# Tuning an antibody against a copper-binding protein

The target is a copper-binding protein from Caulobacteraceae.

Target sequence: MEGIGVVRAIDPAAGRITISYEPIEHLNWPSGTMPFRVGKTALLEGMTVGTKVRFRLESQEITDLKPF

Starting antibody Fv, numbered sequentially along each chain (H: marks heavy, L: light, and target residues have no prefix): VH: QVQLQQSGGGSVKPGGSLKLSCSASGFTISNGHMSWVRQTPEKRLEWVASMSLEDMTQYPDTVKGRFTISRDTVKNIVYLQMSSLRSEDTAMYYCVRYEIYNRYWGQGTTVTVSS VL: DVLLTQTPLSLPVSLGEQASISCRSSQSLGDDPSFTLLEWYLQKPGQSPKLLIYKVSNRASGVPDRFSGSGSGTDFTLKISRVEAEDLGIYYCFQLTQLPYTFGGGTKLEIK

Predicted starting complex, target first:
């Protein structure tokens, strides 16, 4: 699934990024804030708190992560 | 209509365990953000567990390692397994369903931890 | 952890008066309304809490328009334009912008 959010925290050593995300309308899923595991630690390079991001989530981990 | 019916509360001594149940109707739990929130005797509200996107779970440090949220998608039930209970865990426990435009709360079940 | 401080702790009002409840956070919850996850709940005597407002200012389904929310950053307000008897109870703010999610301490709305 794909989502849009803002970065709240980054833990490179644990390979995690905390994101507050927008609602997922087709699932009736409200906004929330979660720590996500990234599939590649390289996805975290250059990320800062407050960055707005588009992300792709597959099998409990982020497989694509880009600022916009 | 969304309804959450809770059961499984009671009294236990410190160090004991309980498993709370939250039976859902009007929606499928496998597609839902579910949480547990407790209310102390002093009426303070405290978030204690969430099961969110792709069944990922979150807990505050106060209960992490002692409480486990889980679900049975066949029976449409959310559980809170509580272990190593302490007197400060005494509270009314609510299960909560989060949707975009509303939150649905169960009726609550009382947990009392005392010697 | 984000501490939410509500004032007043107790708010006596007459029916038909306006009521105003403050929630202050110990950390900014941001200024972008799309990502400021601050909510207001009402718990009537003997009932479970019910959502009134999500994302600072959006009324939940079925909530009358006499309830309104506002604010940004660290300061948030719930207003009730004309208090009715069914509005009595304890009001809580709640944030899920930062982990762990935290509630305010509550404000009891009661009739003079």
């Amino acid at each position: 699934m794909e989502g849009i959010g803002v970065v709240r925290a980054i833990d490179p050593a644990a390979g995690r990024i905390t994101i507050s995300y927008e609602p997922i309308e087709h699932l009736n899923w409200p906004s929330g804030t979660m720590p996500f595991r990234v599939g590649k630690t390289a996805l975290l390079e250059g990320m800062t708190v407050g960055t707005k991001v588009r992300f792709r989530l597959e099998s409990q981990e982020i497989t694509d992560l880009k600022p916009f | 209509q969304v309804q959450l019916q809770q059961s499984g509360g009671g009294s236990v001594k410190p160090g004991g365990s309980l498993k709370l149940s939250c039976s859902a109707s009007g929606f499928t739990i496998s597609n839902g953000h579910m949480s547990w929130v407790r209310q102390t005797p002093e009426k303070r509200l405290e978030w204690v567990a969430s099961m969110s996107l792709e069944d990922m779970t979150q807990y505050p440090d106060t209960v992490k390692g002692r409480f486990t949220i889980s679900r049975d998608t066949v029976k449409n039930i959310v559980y809170l397994q509580m272990s190593s209970l302490r007197s400060e865990d005494t509270a009314m426990y609510y299960c909560v369903r989060y949707e975009i435009y509303n939150r649905y709360w169960g009726q609550g079940t009382t947990v009392t931890v005392s010697s | 952890d984000v501490l939410l401080t509500q004032t007043p702790l107790s708010l006596p009002v007459s029916l038909g008066e306006q009521a105003s409840i403050s929630c202050r956070s110990s950390q900014s919850l941001g200024d972008d309304p799309s990502f400021t996850l601050l909510e207001w709940y009402l718990q009537k005597p003997g009932q479970s809490p019910k959502l009134l407002i999500y994302k600072v200012s959006n009324r939940a389904s079925g909530v009358p328009d006499r309830f309104s929310g506002s604010g940004s950053g660290t300061d948030f307000t719930l207003k009730i334009s004309r208090v009715e008897a069914e509005d009595l109870g304890i009001y809580y703010c709640f944030q899920l912008t930062q982990l762990p999610y935290t509630f305010g301490g509550g404000t009891k709305l009661e009739i003079k």

All structures and binding effects here are computed, and it would take experiments to confirm them.

1. Problem: H:Glu99 rests against target Asn28 and hydrogen-bonds to it. What does removing its charge with H:p.Glu99Gln do? Solution: Predicted affinity decreases, so the starting design remains the baseline. Glutamine makes the same contacts, which leaves the loss unexplained, though the charge itself may matter.

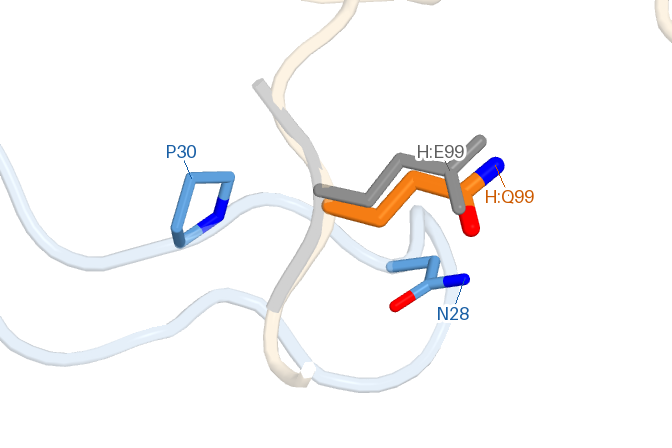
H:p.Glu99Gln beside target Asn28 and Pro30, with the old side chain gray, the new one orange and target residues blue. Throughout, dashed lines are the polar contacts of just the one model drawn; the text follows the consensus of the predictions, so the two can differ.

2. Problem: H:Met56 touches target Met34, Phe36, Leu57 and Gln60. H:Ile100 touches Pro23, Glu25, Asn28 and Trp29, and its backbone hydrogen-bonds to Asn28. How do H:p.Met56Ile and H:p.Ile100Asn fare together? Solution: The mutant is predicted to bind far worse and is dropped. H:Ile56 misses Phe36 and Leu57, H:Asn100 loses Trp29 and the backbone bond, and H:Leu53 parts from Tyr21, Met34 and Phe36. Lost hydrophobic packing is the likely cause, but neither mutation can be singled out.

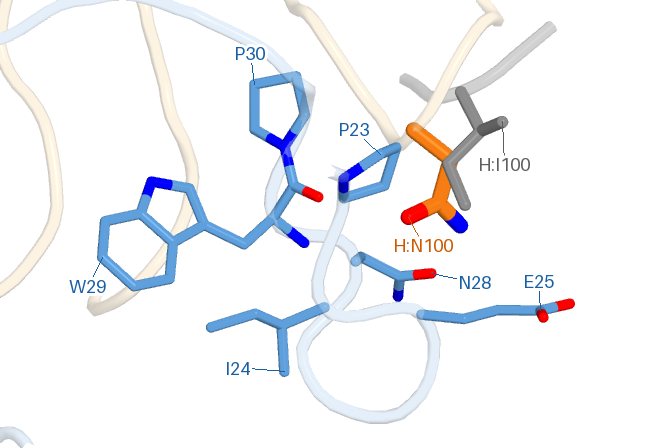
H:p.Ile100Asn among target Pro23, Glu25, Asn28 and Trp29.

3. Problem: H:Glu54 lies against target Leu57 and Gln60 and hydrogen-bonds to the backbone of Ser59 and Gln60, while L:Ser34 only grazes Ser31. What follows from H:p.Glu54Tyr with L:p.Ser34Arg? Solution: Predicted affinity increases, and both mutations enter the baseline. H:Tyr54 contacts Leu57 and Ser59, giving up the side-chain hydrogen bonds but keeping its own backbone bond to Gln60. L:Arg34 forms a salt bridge with Glu22, though it sits near the positive Lys52. Elsewhere, H:Tyr101 gains a hydrogen bond to Glu25, and L:Phe35 reaches Ile4 and Lys52. Either mutation, or both, could be responsible.

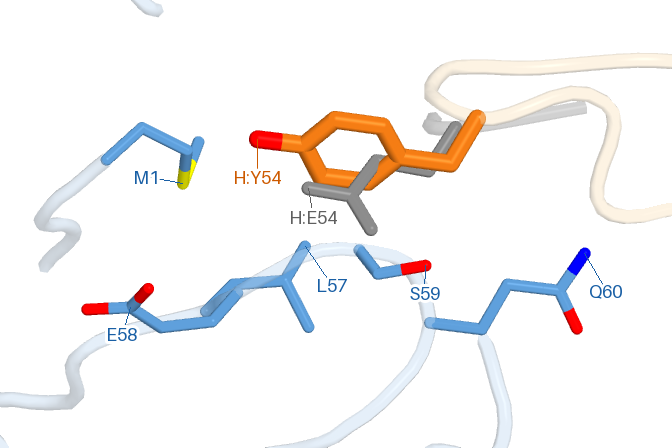
H:p.Glu54Tyr near target Met1, Leu57, Ser59 and Gln60.

4. Problem: H:Tyr54 now meets target Leu57 and Ser59. L:Phe35 covers Ile4, Gly5, Val6, Glu22 and Lys52, with a backbone hydrogen bond to Arg8. What if H:p.Tyr54Glu is paired with L:p.Phe35Leu? Solution: The pair is predicted to weaken binding, and the baseline stands. H:Glu54 recovers its original contacts, while L:Leu35 trades Ile4 and Lys52 for Ser20 and Tyr21. Each site loses an aromatic ring, and either loss might be costly.

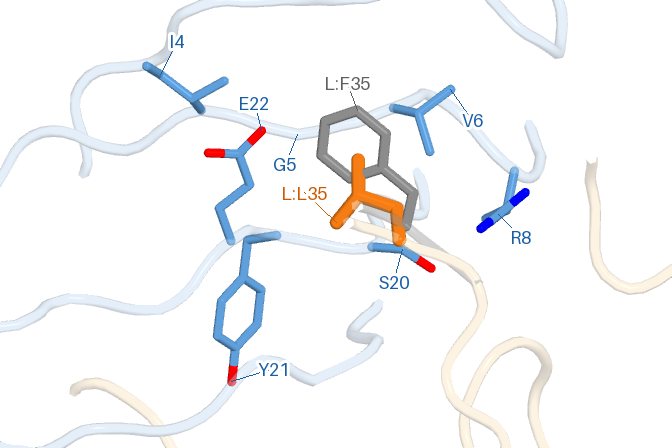
L:p.Phe35Leu against target Ile4, Gly5, Val6, Ser20 and Tyr21.

5. Problem: H:His33, in CDR-H1, leans on target Pro30. How does H:p.His33Glu affect the complex? Solution: Predicted affinity decreases sharply, and histidine stays. The mutant cannot be placed reliably on the target, so its contacts are unknown. A carboxylate may be poorly suited to the largely nonpolar surface of Trp29 and Pro30.

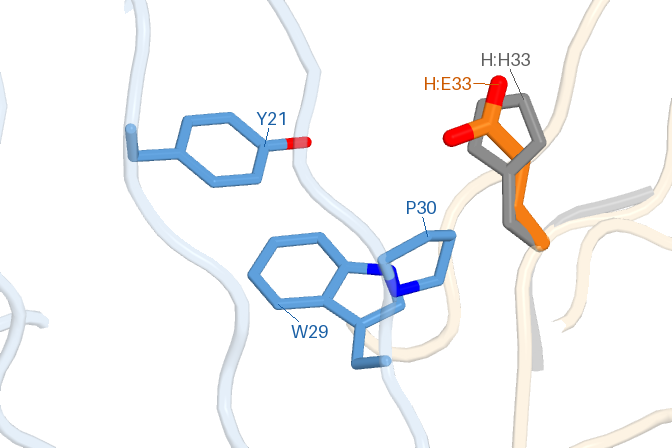
H:p.His33Glu overlaid on the baseline pose, with target Tyr21, Trp29 and Pro30.

6. Problem: L:Phe35 spans the target from Ile4, Gly5 and Val6 to Glu22 and Lys52. What does L:p.Phe35Leu do alone? Solution: This mutant is predicted to bind worse and is set aside. Leucine keeps the backbone bond to Arg8 but again exchanges Ile4 and Lys52 for Ser20 and Tyr21. Because glycine has no side chain, Gly5 probably offers a surface that fits a flat ring better than a branched group.

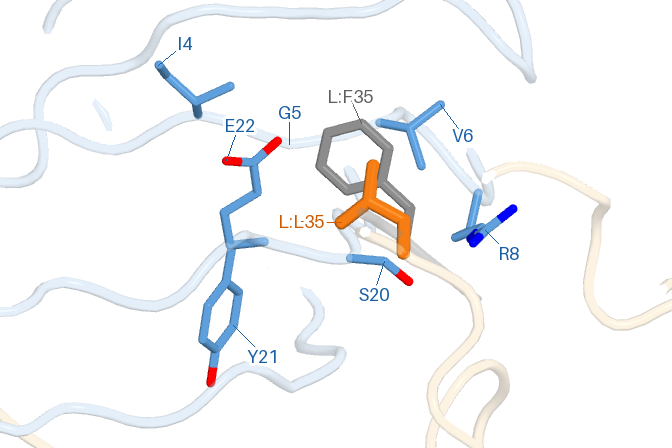
L:p.Phe35Leu with target Gly5, Val6, Arg8 and Glu22.

7. Problem: L:Tyr101, in CDR-L3, hydrogen-bonds to the backbone of target Thr33. What happens with another polar residue, as in L:p.Tyr101Asn? Solution: Predicted affinity decreases, so tyrosine is retained. Asparagine makes no lasting contact with the target, and L:Leu99 loses touch with Met34. The new side chain can form hydrogen bonds but seems too short to reach this partner.

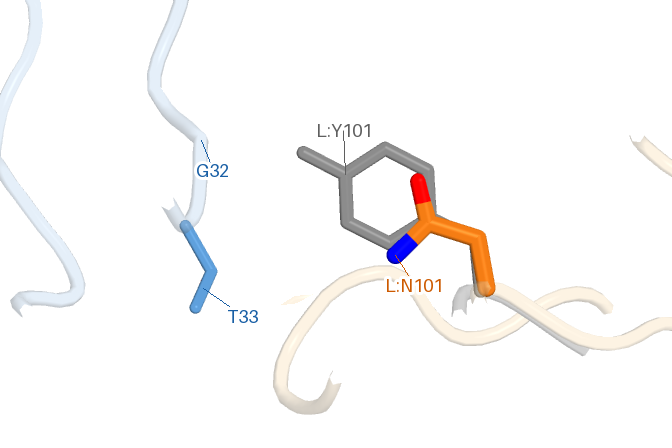
L:p.Tyr101Asn beside target Gly32 and Thr33.

8. Problem: The ring of L:Phe35 touches target Glu22 and Lys52 as well as the Ile4 to Val6 strand. What does adding a hydroxyl through L:p.Phe35Tyr change? Solution: Predicted affinity is about the same, and the baseline keeps phenylalanine. Tyrosine adds a hydrogen bond to Glu22 and contact with Ser20, but lets go of Ile4 and Lys52. Leucine loses those too and fares worse, which suggests that the ring matters more than these particular contacts.

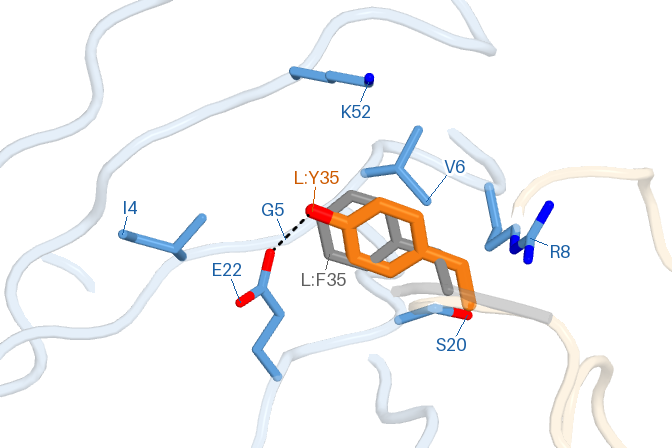
L:p.Phe35Tyr among target Ile4, Gly5, Ser20, Glu22 and Lys52.

9. Problem: L:Phe35 lies over target Gly5 and its neighbours, and L:Tyr101 bonds to the Thr33 backbone. How does L:p.Phe35Tyr combine with L:p.Tyr101Ile? Solution: The combination is predicted to weaken binding greatly and is discarded. No dependable bound structure emerges. Since L:p.Phe35Tyr is neutral alone, suspicion falls on isoleucine, whose side chain cannot hydrogen-bond to Thr33, although the mutations may also interact.

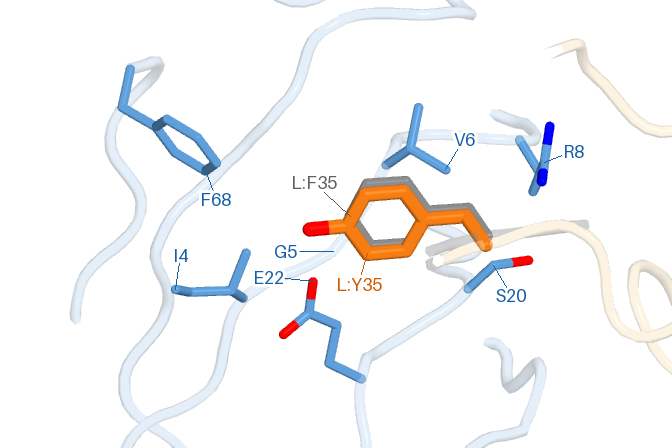
L:p.Phe35Tyr superimposed on the baseline pose, with target Gly5, Val6, Glu22 and Phe68.

10. Problem: L:Leu99 nestles against target Thr33, Met34 and Pro35. What is the effect of L:p.Leu99Arg? Solution: The mutant is predicted to bind much worse, leaving the baseline intact. Arginine retains only Pro35, and nearby L:Thr97 loses its backbone bond to Ser20. A long, charged side chain probably fits this mostly nonpolar patch badly and disturbs the surrounding loop.

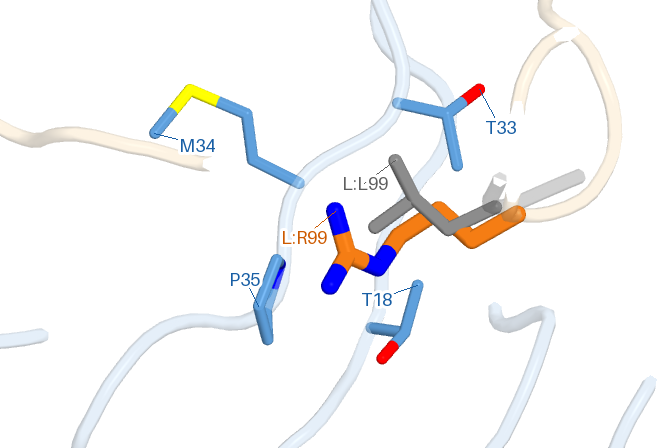
L:p.Leu99Arg next to target Thr18, Thr33, Met34 and Pro35.

11. Problem: H:Tyr98, in CDR-H3, just brushes target Asn28 and Pro30. What comes of shrinking it with H:p.Tyr98Val? Solution: The mutation is predicted to strengthen binding and joins the baseline. Valine settles against Pro30, although H:Glu99 and H:Ile100 lose their hydrogen bonds to Asn28 and L:Arg34 loses its salt bridge to Glu22. A compact nonpolar group may suit the proline ring better, but the contacts explain the gain only partly.

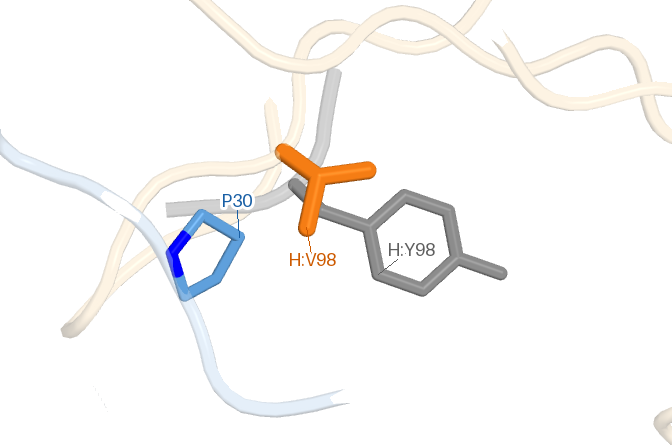
H:p.Tyr98Val beside target Pro30.

12. Problem: H:Tyr54 contacts target Leu57 and Ser59, with its backbone bonded to Gln60. Does removing its hydroxyl through H:p.Tyr54Phe matter? Solution: Predicted affinity hardly moves, and tyrosine stays. Phenylalanine preserves these contacts, while H:Ile100 picks up Trp29. The hydroxyl appears dispensable, as expected when the hydrogen bond comes from the backbone.

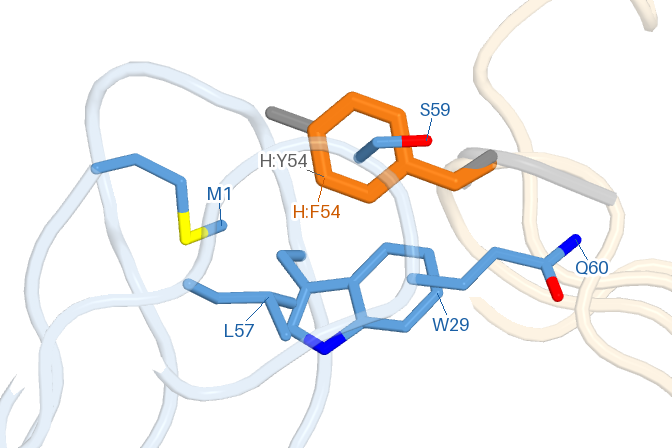
H:p.Tyr54Phe near target Leu57, Ser59 and Gln60.

13. Problem: L:Leu29 has only glancing contact with target Arg8, while L:Phe35 still covers Ile4 to Val6, Glu22 and Lys52. What do L:p.Leu29Met and L:p.Phe35Leu do together? Solution: Predicted affinity decreases, and neither is kept. L:Met29 is just as peripheral, and L:Leu35 gains Tyr21 at the expense of Ile4 and Lys52. Given mutant 6, the missing ring is the likelier cause.

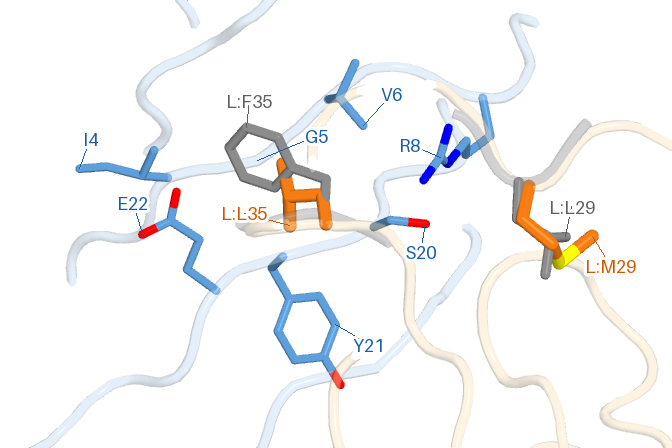
L:p.Phe35Leu and L:p.Leu29Met with target Gly5, Val6, Arg8 and Tyr21.

14. Problem: With H:Val98 in the baseline, L:Phe35 has the same partners around target Gly5 as before. How does L:p.Phe35Leu fare by itself here? Solution: It is again predicted to weaken binding, so phenylalanine remains. Leucine makes the same contacts as in mutant 13. The loss therefore needs no change at L:Leu29, which supports a preference for an aromatic ring at this site.

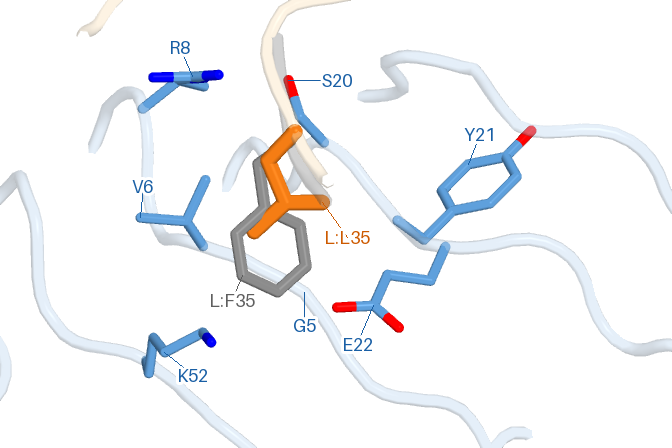
L:p.Phe35Leu among target Gly5, Val6, Tyr21, Glu22 and Lys52.

15. Problem: H:Ser52, in CDR-H2, scarcely reaches target Trp29 and Met34. What does the added bulk of H:p.Ser52Phe do? Solution: The mutant is predicted to bind better and becomes the baseline. Phenylalanine presses against both residues, H:His33 regains Trp29, and the hydrogen bonds from H:Glu99 and H:Ile100 to Asn28 return. The ring probably fills space that serine leaves open, and tryptophan and methionine are good partners for an aromatic group.

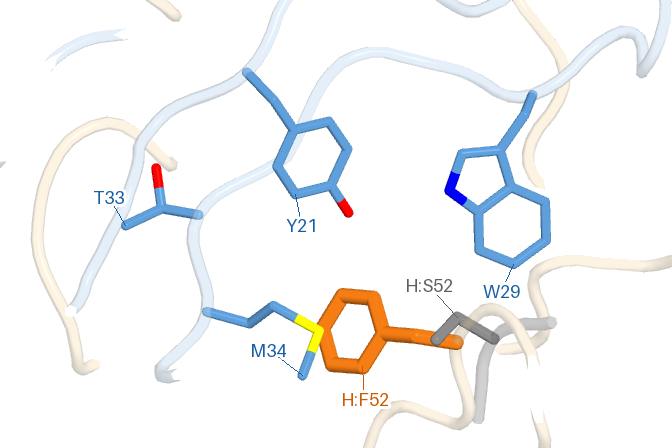
H:p.Ser52Phe with target Tyr21, Trp29, Thr33 and Met34.

16. Problem: H:His33 now touches target Trp29 and Pro30, and H:Tyr54 touches Met1, Leu57 and Ser59. What results from H:p.His33Glu plus H:p.Tyr54Met? Solution: Predicted affinity decreases, and the baseline holds. H:Glu33 keeps only Pro30, H:Met54 lies against Leu57 and Gln60, and the CDR-H3 hydrogen bonds to Asn28 disappear. Mutant 5 makes glutamate a plausible cause, but the share due to methionine is unknown.

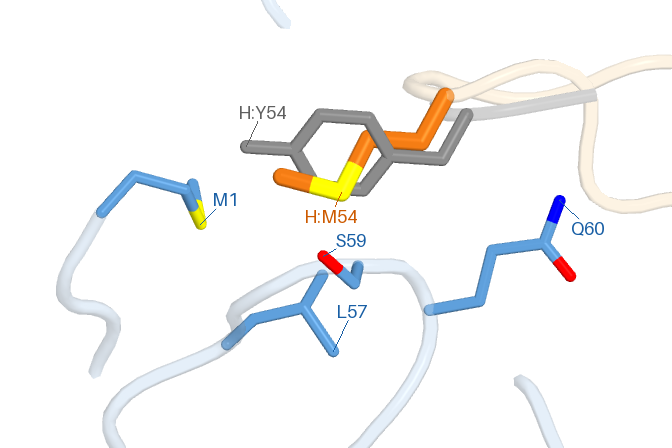
H:p.Tyr54Met beside target Met1, Leu57, Ser59 and Gln60.

17. Problem: L:Lys55, in CDR-L2, skims target Pro23 and Ser31. What difference does L:p.Lys55His make? Solution: Predicted affinity is essentially unchanged, and lysine stays. Histidine hydrogen-bonds to Ser31, while H:Glu99 and H:Ile100 lose their bonds to Asn28. The gain and the losses may offset each other.

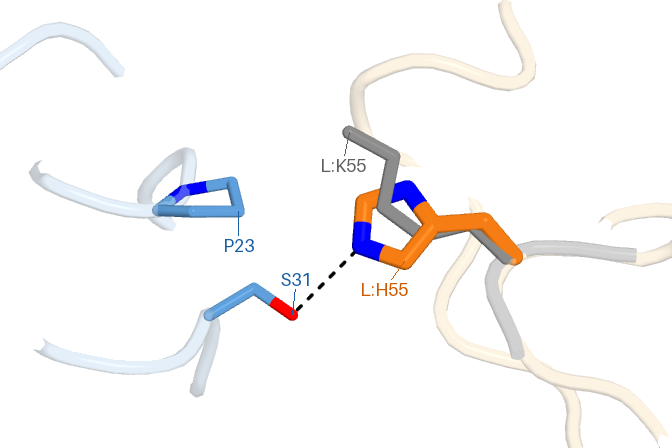
L:p.Lys55His near target Pro23 and Ser31.

The best design overall is mutant 15, which carries H:p.Ser52Phe, H:p.Glu54Tyr, H:p.Tyr98Val and L:p.Ser34Arg. It is predicted to bind far better than the starting antibody, and its interface is modelled with confidence.

Final sequence: VH: QVQLQQSGGGSVKPGGSLKLSCSASGFTISNGHMSWVRQTPEKRLEWVASMFLYDMTQYPDTVKGRFTISRDTVKNIVYLQMSSLRSEDTAMYYCVRVEIYNRYWGQGTTVTVSS VL: DVLLTQTPLSLPVSLGEQASISCRSSQSLGDDPRFTLLEWYLQKPGQSPKLLIYKVSNRASGVPDRFSGSGSGTDFTLKISRVEAEDLGIYYCFQLTQLPYTFGGGTKLEIK

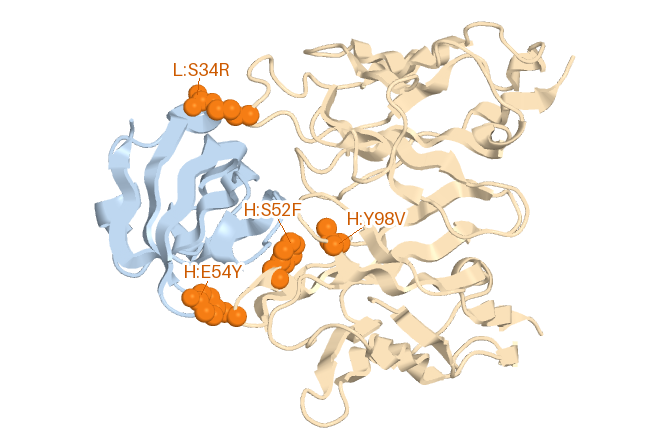
The whole final complex, with the target pale blue, the antibody pale orange and the side chains that differ from the start as orange spheres.

Against this target, the predictions favor well-fitted nonpolar side chains around Trp29, Pro30, Met34 and Pro35. That means an aromatic ring at H:52, a compact valine at H:98 and leucine at L:99, with histidine retained at H:33. H:Met56 and H:Ile100 also look worth keeping, though the evidence covers them only as a pair. Over target Gly5, L:35 does best with a ring, either phenylalanine or tyrosine.

Among polar contacts, the predictions favor tyrosine at L:101, which reaches the Thr33 backbone, and glutamate over glutamine at H:99. Tyrosine or phenylalanine at H:54 works well alongside arginine at L:34, although their separate contributions are unresolved, and L:55 accepts lysine or histidine.

The changes to avoid are glutamate at H:33, arginine at L:99, leucine at L:35 and shorter side chains at L:101, all found in mutants predicted to bind worse. A new hydrogen bond alone is no assurance of higher predicted affinity, so judge it together with what shifts elsewhere in the interface.